Researcher: The target is a Mucilaginibacter protein annotated as viral A-type inclusion protein: MKKISIVLLTAFILSGCGDKRAEQKAILGDVLKIHEKVMSDDEQLTKNKMQLDTIIKENKLSKLDSAKLLSAKLVAADSLMDKWMHDFEPDQTKKSTEDAVVYMKAQKKQIMAIDSELNAAVKESNQYLIKVKSK

The starting nanobody is: QVQLVESGGGLVQAGGSLRLSCAASGYTSSISVMGWFRQAPGKEREGVAAMPTSVDDALYADSVKGRFTISRDKGKNTVYLQMDSLKPEDTATYYCAALVRGSDDELELQWGQGTQVTVSS

A model of the two together, with the target as the first chain:
């Protein structure tokens, strides 16, 4: 499980730049909070994917087709998260304060979409796995 | 309810191409994943490709990777299967399928009627 290290940001203090730097840091805090939730959901998604893979490999259930479709959703969600983690740059001190705010707003939008996708994938696969096991 | 209608099947020579379409109608906002399955006579149905409605990523069976591409029309709930470099072993009835969320979050699998693909040597 990959984790994003929090880098201590040393912001300069200027009137307009100070306001934007404080905003950038606040948005970064939001991004990191959402990322922690995403990492927790990803752990459950991984467990669900392993169970779906077992069902598919055993080829024993009339509901095998649902498992194959769900697997695509789990793979897609995990791929989105992995790419985002690879590309995310929490240290924005090399950018102007305005550019840092723009970057962090875009990242927050992306991680919120990833969170939504993981939530749906986990919920749907949990429902399927509960149903399959109760038979 | 969700209805699925396939089209685009036919007869093609080995090495040729076909493009299948699957149009979804009804309560399409409840569709979670769309995909393609195929069944040759005397064989069990197998998954070919699948794509969640919310993302552009897709999963493929190993036997079709690099030859088949699933895609989606963003303005409609239509998925496509571009089939290139077709082989005689690709001969099958191809079915569109959708995994649909019910009102109680129960997932239901919906099927199209199928379209025949025949690849001659």
């Amino acid at each position: 499980m990959k984790k994003i290290s929090i880098v201590l940001l040393t912001a300069f203090i200027l009137s307009g730049c100070g306001d934007k730097r404080a905003e950038q840091k606040a948005i970064l805090g939001d991004v990191l909070k959402i990322h922690e939730k995403v990492m927790s959901d990803d752990e459950q998604l991984t467990k669900n994917k392993m169970q779906l893979d077992t069902i598919i490999k055993e080829n024993k259930l009339s509901k095998l087709d649902s498992a194959k479709l769900l697997s695509a959703k789990l793979v897609a969600a995990d791929s989105l998260m992995d790419k985002w983690m690879h590309d995310f740059e929490p240290d924005q001190t090399k950018k102007s304060t305005e550019d840092a705010v723009v970057y962090m707003k875009a990242q927050k939008k992306q991680i919120m979409a990833i969170d939504s996708e993981l939530n749906a994938a986990v919920k749907e696969s949990n429902q399927y796995l509960i149903k399959v096991k109760s038979k | 309810q969700v209805q699925l209608v396939e089209s685009g099947g036919g007869l093609v020579q080995a090495g040729g191409s076909l493009r299948l379409s699957c149009a979804a109608s009804g309560y399409t906002s409840s569709i979670s994943v769309m995909g393609w399955f195929r069944q040759a006579p005397g064989k069990e149905r197998e998954g070919v490709a699948a794509m969640p409605t919310s993302v552009d990523d897709a999963l493929y069976a190993d036997s079709v990777k690099g030859r088949f591409t699933i895609s989606r029309d963003k303005g409609k709930n239509t998925v496509y299967l571009q089939m290139d470099s077709l082989k005689p072993e690709d001969t099958a009835t191809y079915y569109c399928a959708a995994l649909v969320r019910g009102s109680d979050d129960e997932l239901e699998l919906q099927w199209g009627q199928g379209t025949q693909v025949t690849v001659s040597s």

Where do they meet?

Modeller: Along the target's helices, mainly Asp65 to Leu80 and Glu117 to Lys131, with numbering sequential along each chain. Every structure and every shift in binding here is computed, and none is confirmed by measurement.

Researcher: The first trial changes the binder's Arg101 to Phe and Gly102 to Asn, in CDR3. Does it bind more tightly?

Modeller: Yes, it is predicted to, and becomes the working design. Arg101 paired with target Glu124 but sat near the like-charged Lys73. Phe rests against Glu124 without that repulsion, which may help. Position 102 makes no lasting contact either way, while the backbones of binder Asp105 and Leu107 gain hydrogen bonds to target Gln127.

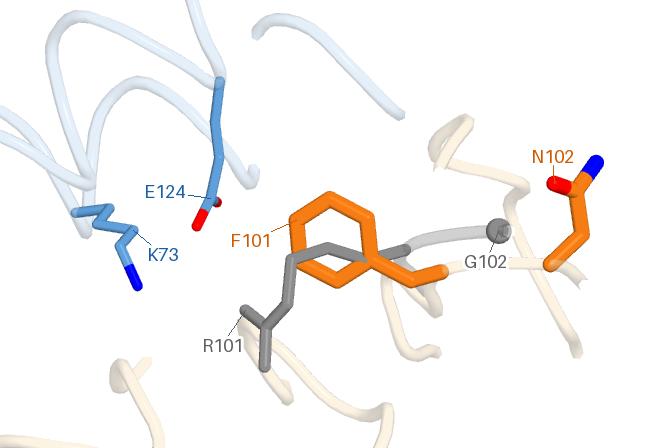
Arg101 to Phe and Gly102 to Asn near target Lys73 and Glu124, with old side chains gray, new ones orange and target residues blue. Dashes in these pictures mark polar contacts in a single prediction; the description keeps to bonds found in a majority of the models.

Researcher: Is binding lost with Ser32 to Arg in CDR1 and Pro52 to Arg in CDR2?

Modeller: Yes, predicted binding falls sharply, with no reliable pose. Ser32 hydrogen-bonded to target Lys73 and Glu124, and Pro52 lay against Ala72, Lys73 and Ala76. Long cations may crowd this spot and repel Lys73.

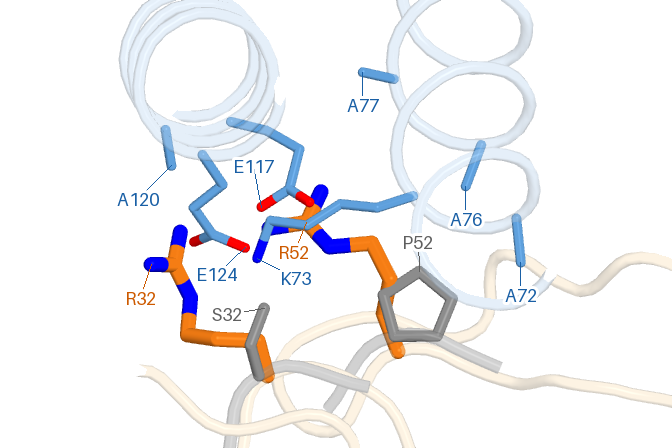
Ser32 to Arg and Pro52 to Arg, overlaid on the earlier pose near target Lys73, Ala76 and Glu124.

Researcher: Are Pro52 to Ile and Phe101 to Lys likely to reinforce the interaction?

Modeller: No, they likely undermine it badly, leaving the pose uncertain. Ile replaces a compact, rigid ring against the target helix, and Lys restores positive charge near target Lys73. Either could be responsible.

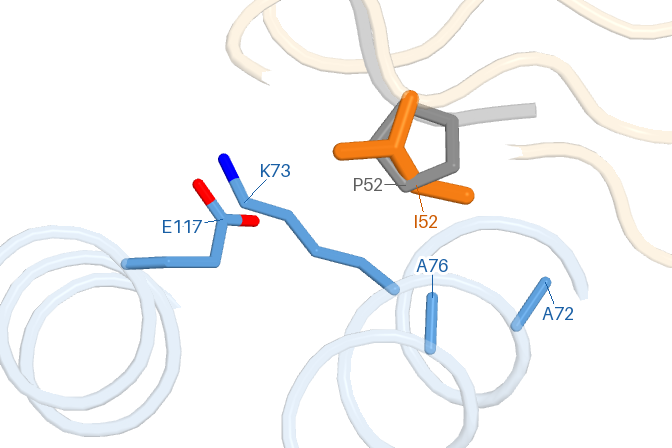
Pro52 to Ile beside target Ala72, Lys73 and Ala76.

Researcher: With Phe101 to Ser and Glu106 to Val, both in CDR3, is the binder stronger or weaker?

Modeller: Weaker, by prediction. Ser gives up Phe's contact with target Glu124, and Val only grazes target Lys131, where Glu formed a salt bridge. Binder Leu107 also loses its bond to Gln127.

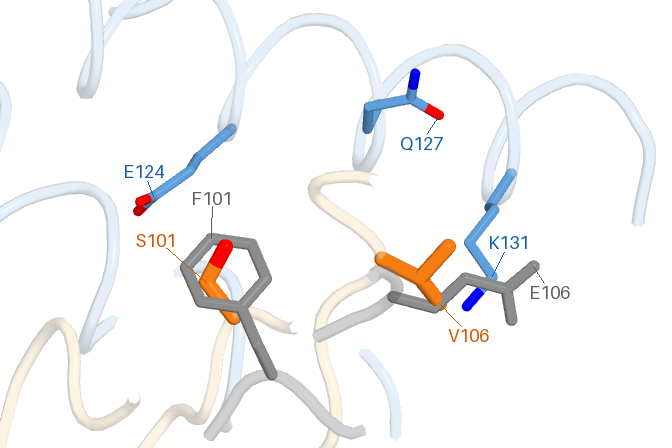
Phe101 to Ser and Glu106 to Val near target Glu124, Gln127 and Lys131.

Researcher: Would Ser32 to Gly, with Asp57 to His in CDR2, bind weaker or stronger?

Modeller: Much weaker, most likely, and no dependable pose emerges. Gly has no hydroxyl to offer target Lys73 and Glu124. Asp57 touched target Ala76 and hydrogen-bonded to Ser79, where a bulkier ring may fit poorly.

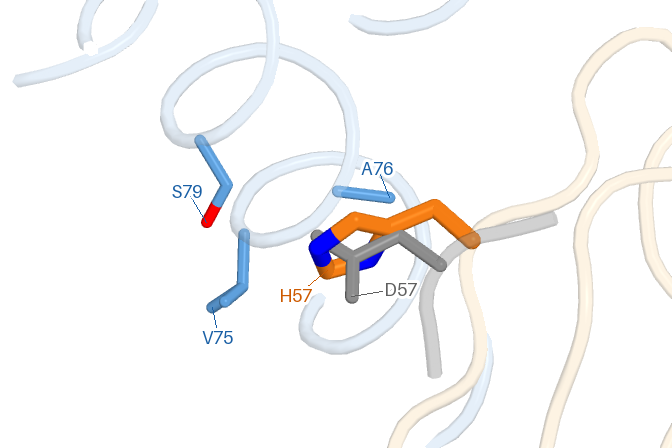
Asp57 to His near target Val75, Ala76 and Ser79.

Researcher: What's the verdict on Ser54 to Trp and Val55 to Phe in CDR2, plus Glu106 to Arg?

Modeller: Very unfavorable: far weaker predicted binding and no settled pose. Ser54 hydrogen-bonded to target Glu117, and Val55 nestled against Leu80 and Glu117, so aromatics may be too large. Arg106 also reverses the charge that paired with target Lys131.

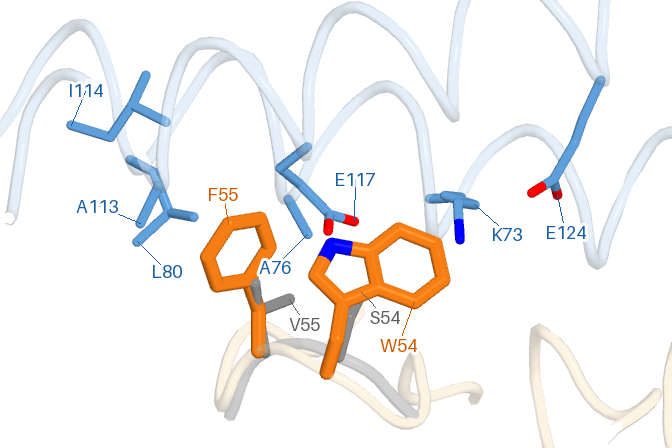
Ser54 to Trp and Val55 to Phe, overlaid on the earlier pose near target Leu80 and Glu117.

Researcher: Do Pro52 to Phe, Val55 to Ser and, in CDR3, Leu109 to Glu tighten binding?

Modeller: No, modelled binding is far looser, without a trustworthy pose. Phe adds bulk by target Ala76, Ser removes a hydrophobic partner for Leu80, and Glu puts negative charge where Leu touched Asp65. All are plausible costs.

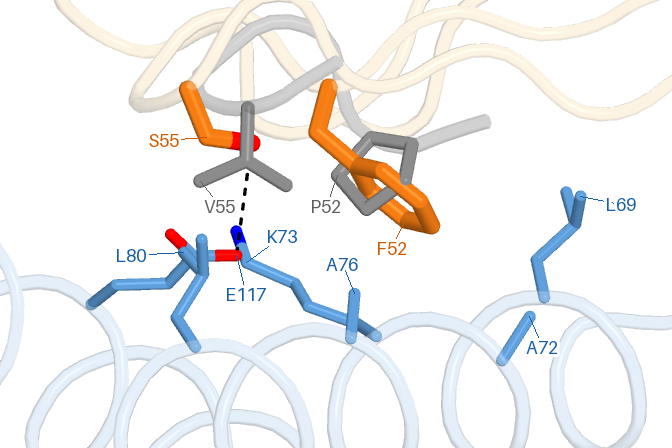
Pro52 to Phe and Val55 to Ser near target Ala72, Lys73, Ala76 and Leu80.

Researcher: Is binding lost with Asp57 to Val and Leu109 to Val?

Modeller: No, a large gain is predicted, and this becomes the working design. Val57 trades the bond to target Ser79 for contact with Leu80, keeping Ala76. Val109 reaches target Ser66 and Leu69 as well as Asp65. Compact hydrophobic side chains seem to suit both ends of this helix face.

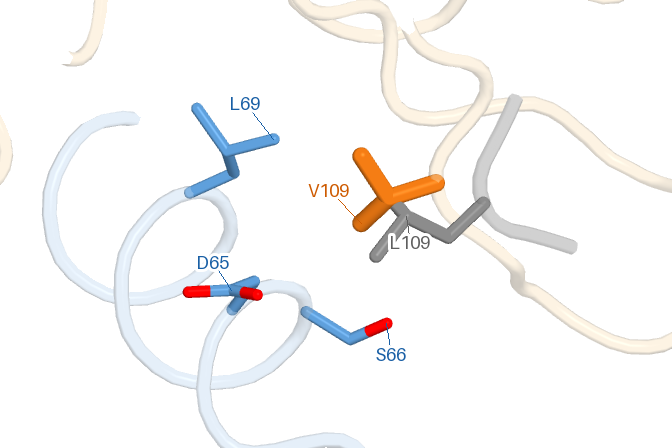
Leu109 to Val beside target Asp65, Ser66 and Leu69.

Researcher: Should Phe101 to Arg, Glu106 to Val and Val109 to Ile reinforce the interaction?

Modeller: No, they likely undermine it. Arg regains its salt bridge to target Glu124, but Val106 loses the one to Lys131, though still touching it. Ile109 keeps target Asp65 and Leu69 and drops Ser66.

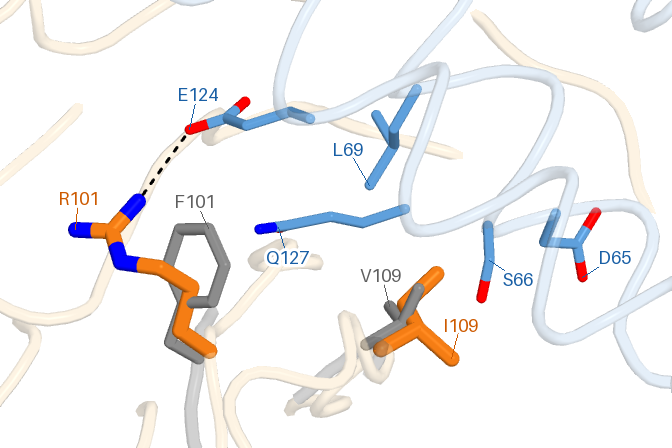
Val109 to Ile and Phe101 to Arg near target Asp65, Ser66, Leu69 and Glu124.

Researcher: With Pro52 to Ile and, in CDR3, Leu99 to Tyr, stronger or weaker?

Modeller: Far weaker in the prediction, with no credible pose. Leu99 fitted against target Ser66, Leu69 and Leu70, where a large ring with a hydroxyl may sit badly. Losing Pro52's fit against Lys73 and Ala76 could equally explain it.

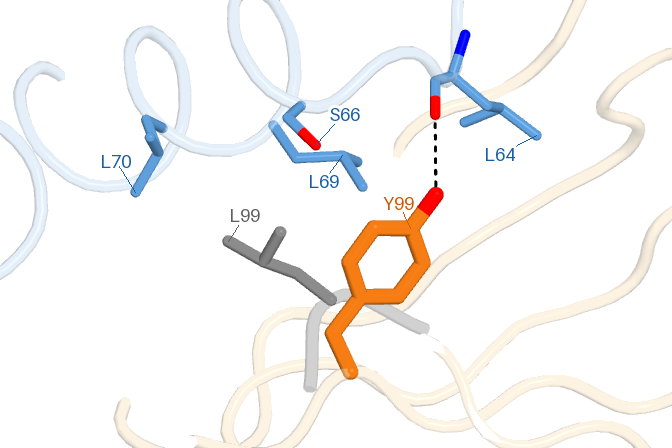
Leu99 to Tyr near target Ser66, Leu69 and Leu70.

Researcher: Would Phe101 to Leu, Glu106 to Val and Leu107 to Trp, all in CDR3, bind weaker or stronger?

Modeller: Stronger, most likely, and this becomes the working design. Leu107 touched target Leu70 and Glu124. Trp lies against Glu124, Gln127 and Tyr128, and hydrogen-bonds to Gln127, Glu124's backbone and, through its own backbone, Ser66. Leu101 and Val106 make little contact, so the broad indole is the likeliest contributor. Binder Glu108 also gains a salt bridge to target Lys63, and Asp104 a backbone bond to Lys131.

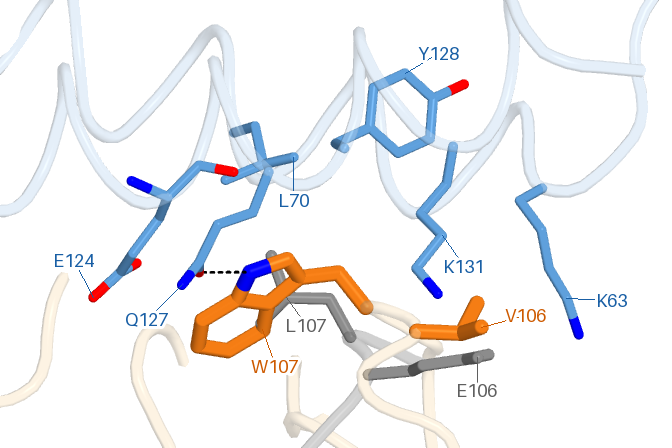
Leu107 to Trp and Glu106 to Val near target Glu124, Gln127, Tyr128 and Lys131.

Researcher: What's the verdict on Ala50 to Ser, Ser54 to Ala and Leu59 to Phe, in CDR2?

Modeller: Unfavorable: weaker predicted binding. Position 50 only brushes the target either way. Ala54 cannot keep the hydrogen bond to target Glu117, and Phe59 retains Ala72 and Val75 but loses Ala76.

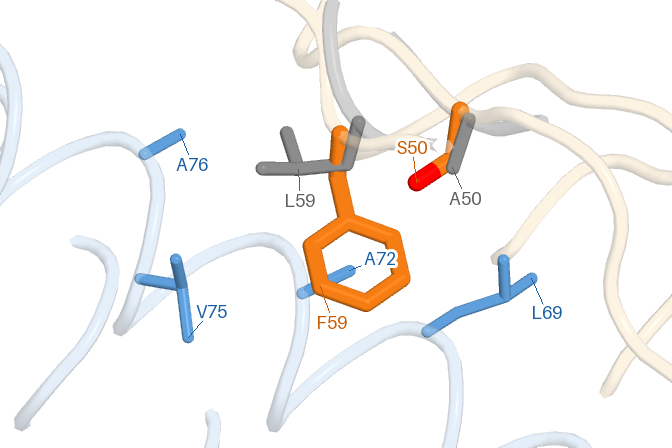
Leu59 to Phe and Ala50 to Ser near target Leu69, Ala72, Val75 and Ala76.

Researcher: Do Trp107 to Leu and Val109 to Leu tighten binding?

Modeller: No, computed binding is much looser. Leu107 regains target Leu70 but loses Tyr128 and the bonds to Ser66 and Glu124, while Leu109 touches only Asp65. That supports the Trp and Val as a pair, without separating them.

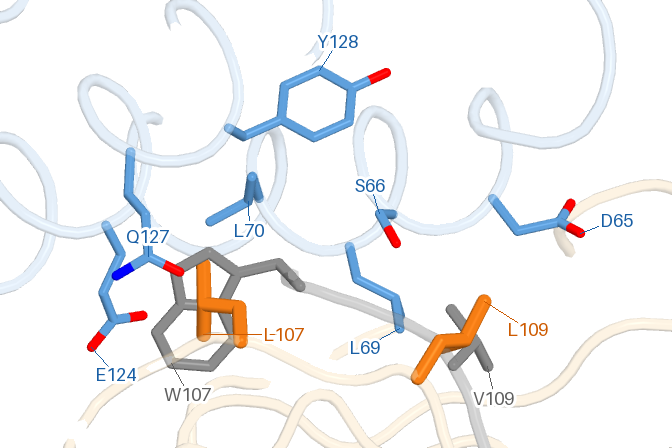
Trp107 to Leu and Val109 to Leu near target Asp65, Ser66, Leu69 and Tyr128.

Researcher: Is binding lost with Val55 to Ile and Leu99 to Phe?

Modeller: Yes, a steep decline is predicted. Both keep their contacts, with Ile55 adding target Ala76 and Phe99 adding Tyr128. Yet binder Trp107 loses its bonds to Ser66 and Glu124, so the added bulk may disturb its seating.

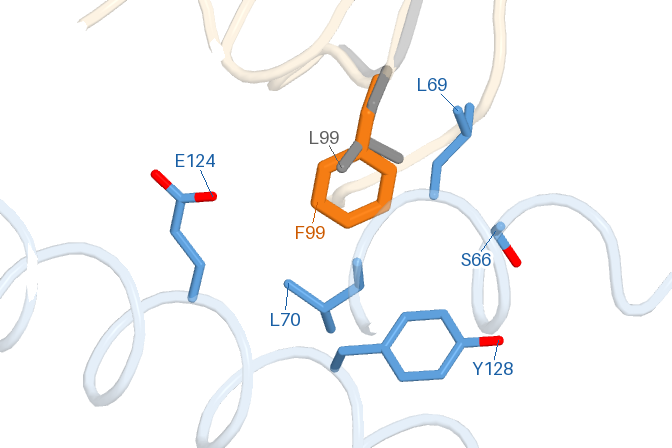
Leu99 to Phe among target Ser66, Leu69, Leu70 and Tyr128.

Researcher: Are Val33 to Gln in CDR1, Ser54 to Asn and Leu59 to Trp likely to reinforce the interaction?

Modeller: No, they likely undermine it severely. Gln33 keeps target Leu69 and Lys73 and adds a bond to Leu69's backbone. But Asn54 loses target Glu117, and Trp59 and Pro52 both lose Ala76, suggesting a poorer CDR2 fit.

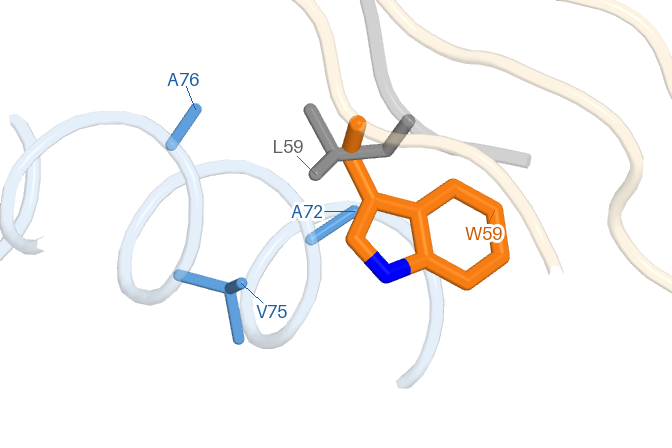
Leu59 to Trp near target Ala72, Val75 and Ala76.

Researcher: With Val57 to Leu and Trp107 to Arg, stronger or weaker?

Modeller: Much weaker, as modelled. Leu57 touches the same target residues as Val, Ala76 and Leu80. Arg107 keeps Ser66 and some contact with Glu124 but loses Gln127 and Tyr128, which points to the missing indole.

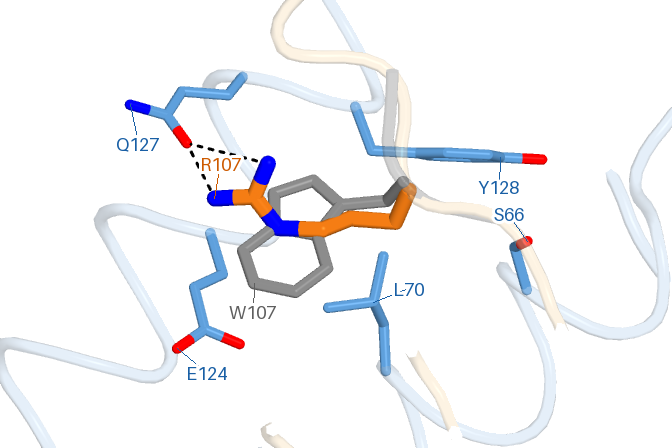
Trp107 to Arg near target Ser66, Glu124, Gln127 and Tyr128.

Researcher: Which design is best overall, and what does this target want?

Modeller: The best carries Asp57 to Val, Arg101 to Leu, Gly102 to Asn, Glu106 to Val, Leu107 to Trp and Leu109 to Val. It has a confident modelled interface and is predicted to bind far better than the start: QVQLVESGGGLVQAGGSLRLSCAASGYTSSISVMGWFRQAPGKEREGVAAMPTSVDVALYADSVKGRFTISRDKGKNTVYLQMDSLKPEDTATYYCAALVLNSDDVWEVQWGQGTQVTVSS

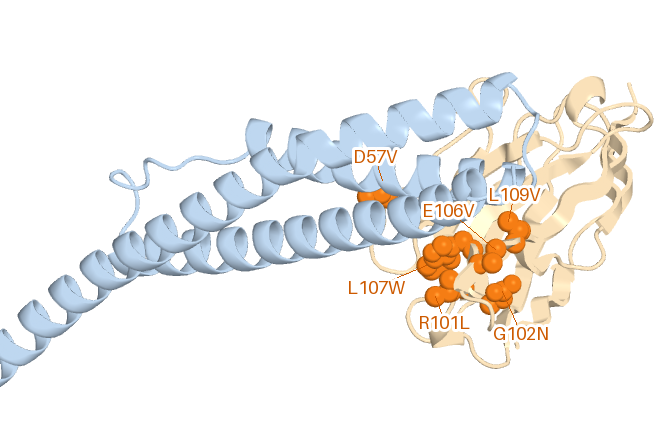
The final complex, target pale blue and binder pale orange, with side chains that differ from the start as orange spheres.

Modeller: The predictions favor compact hydrophobic binder residues along the target's Asp65 to Leu80 face: Val33, Pro52, Val55, Val57, Leu59, Leu99 and Val109. They favor Trp107 against target Glu124, Gln127 and Tyr128, and a nonpolar residue at 101. Small hydroxyls supply hydrogen bonds, Ser32 to target Lys73 and Glu124, and Ser54 to Glu117. Binder Arg45 and Glu108 pair with target Asp65 and Lys63, while framework Phe37 and Trp111 also rest by Asp65.

They disfavor extra bulk at binder positions 52, 55, 59, 99 and 109, positive charge near target Lys73, and replacing either serine. Since the changes came in groups, each single-position preference remains an inference.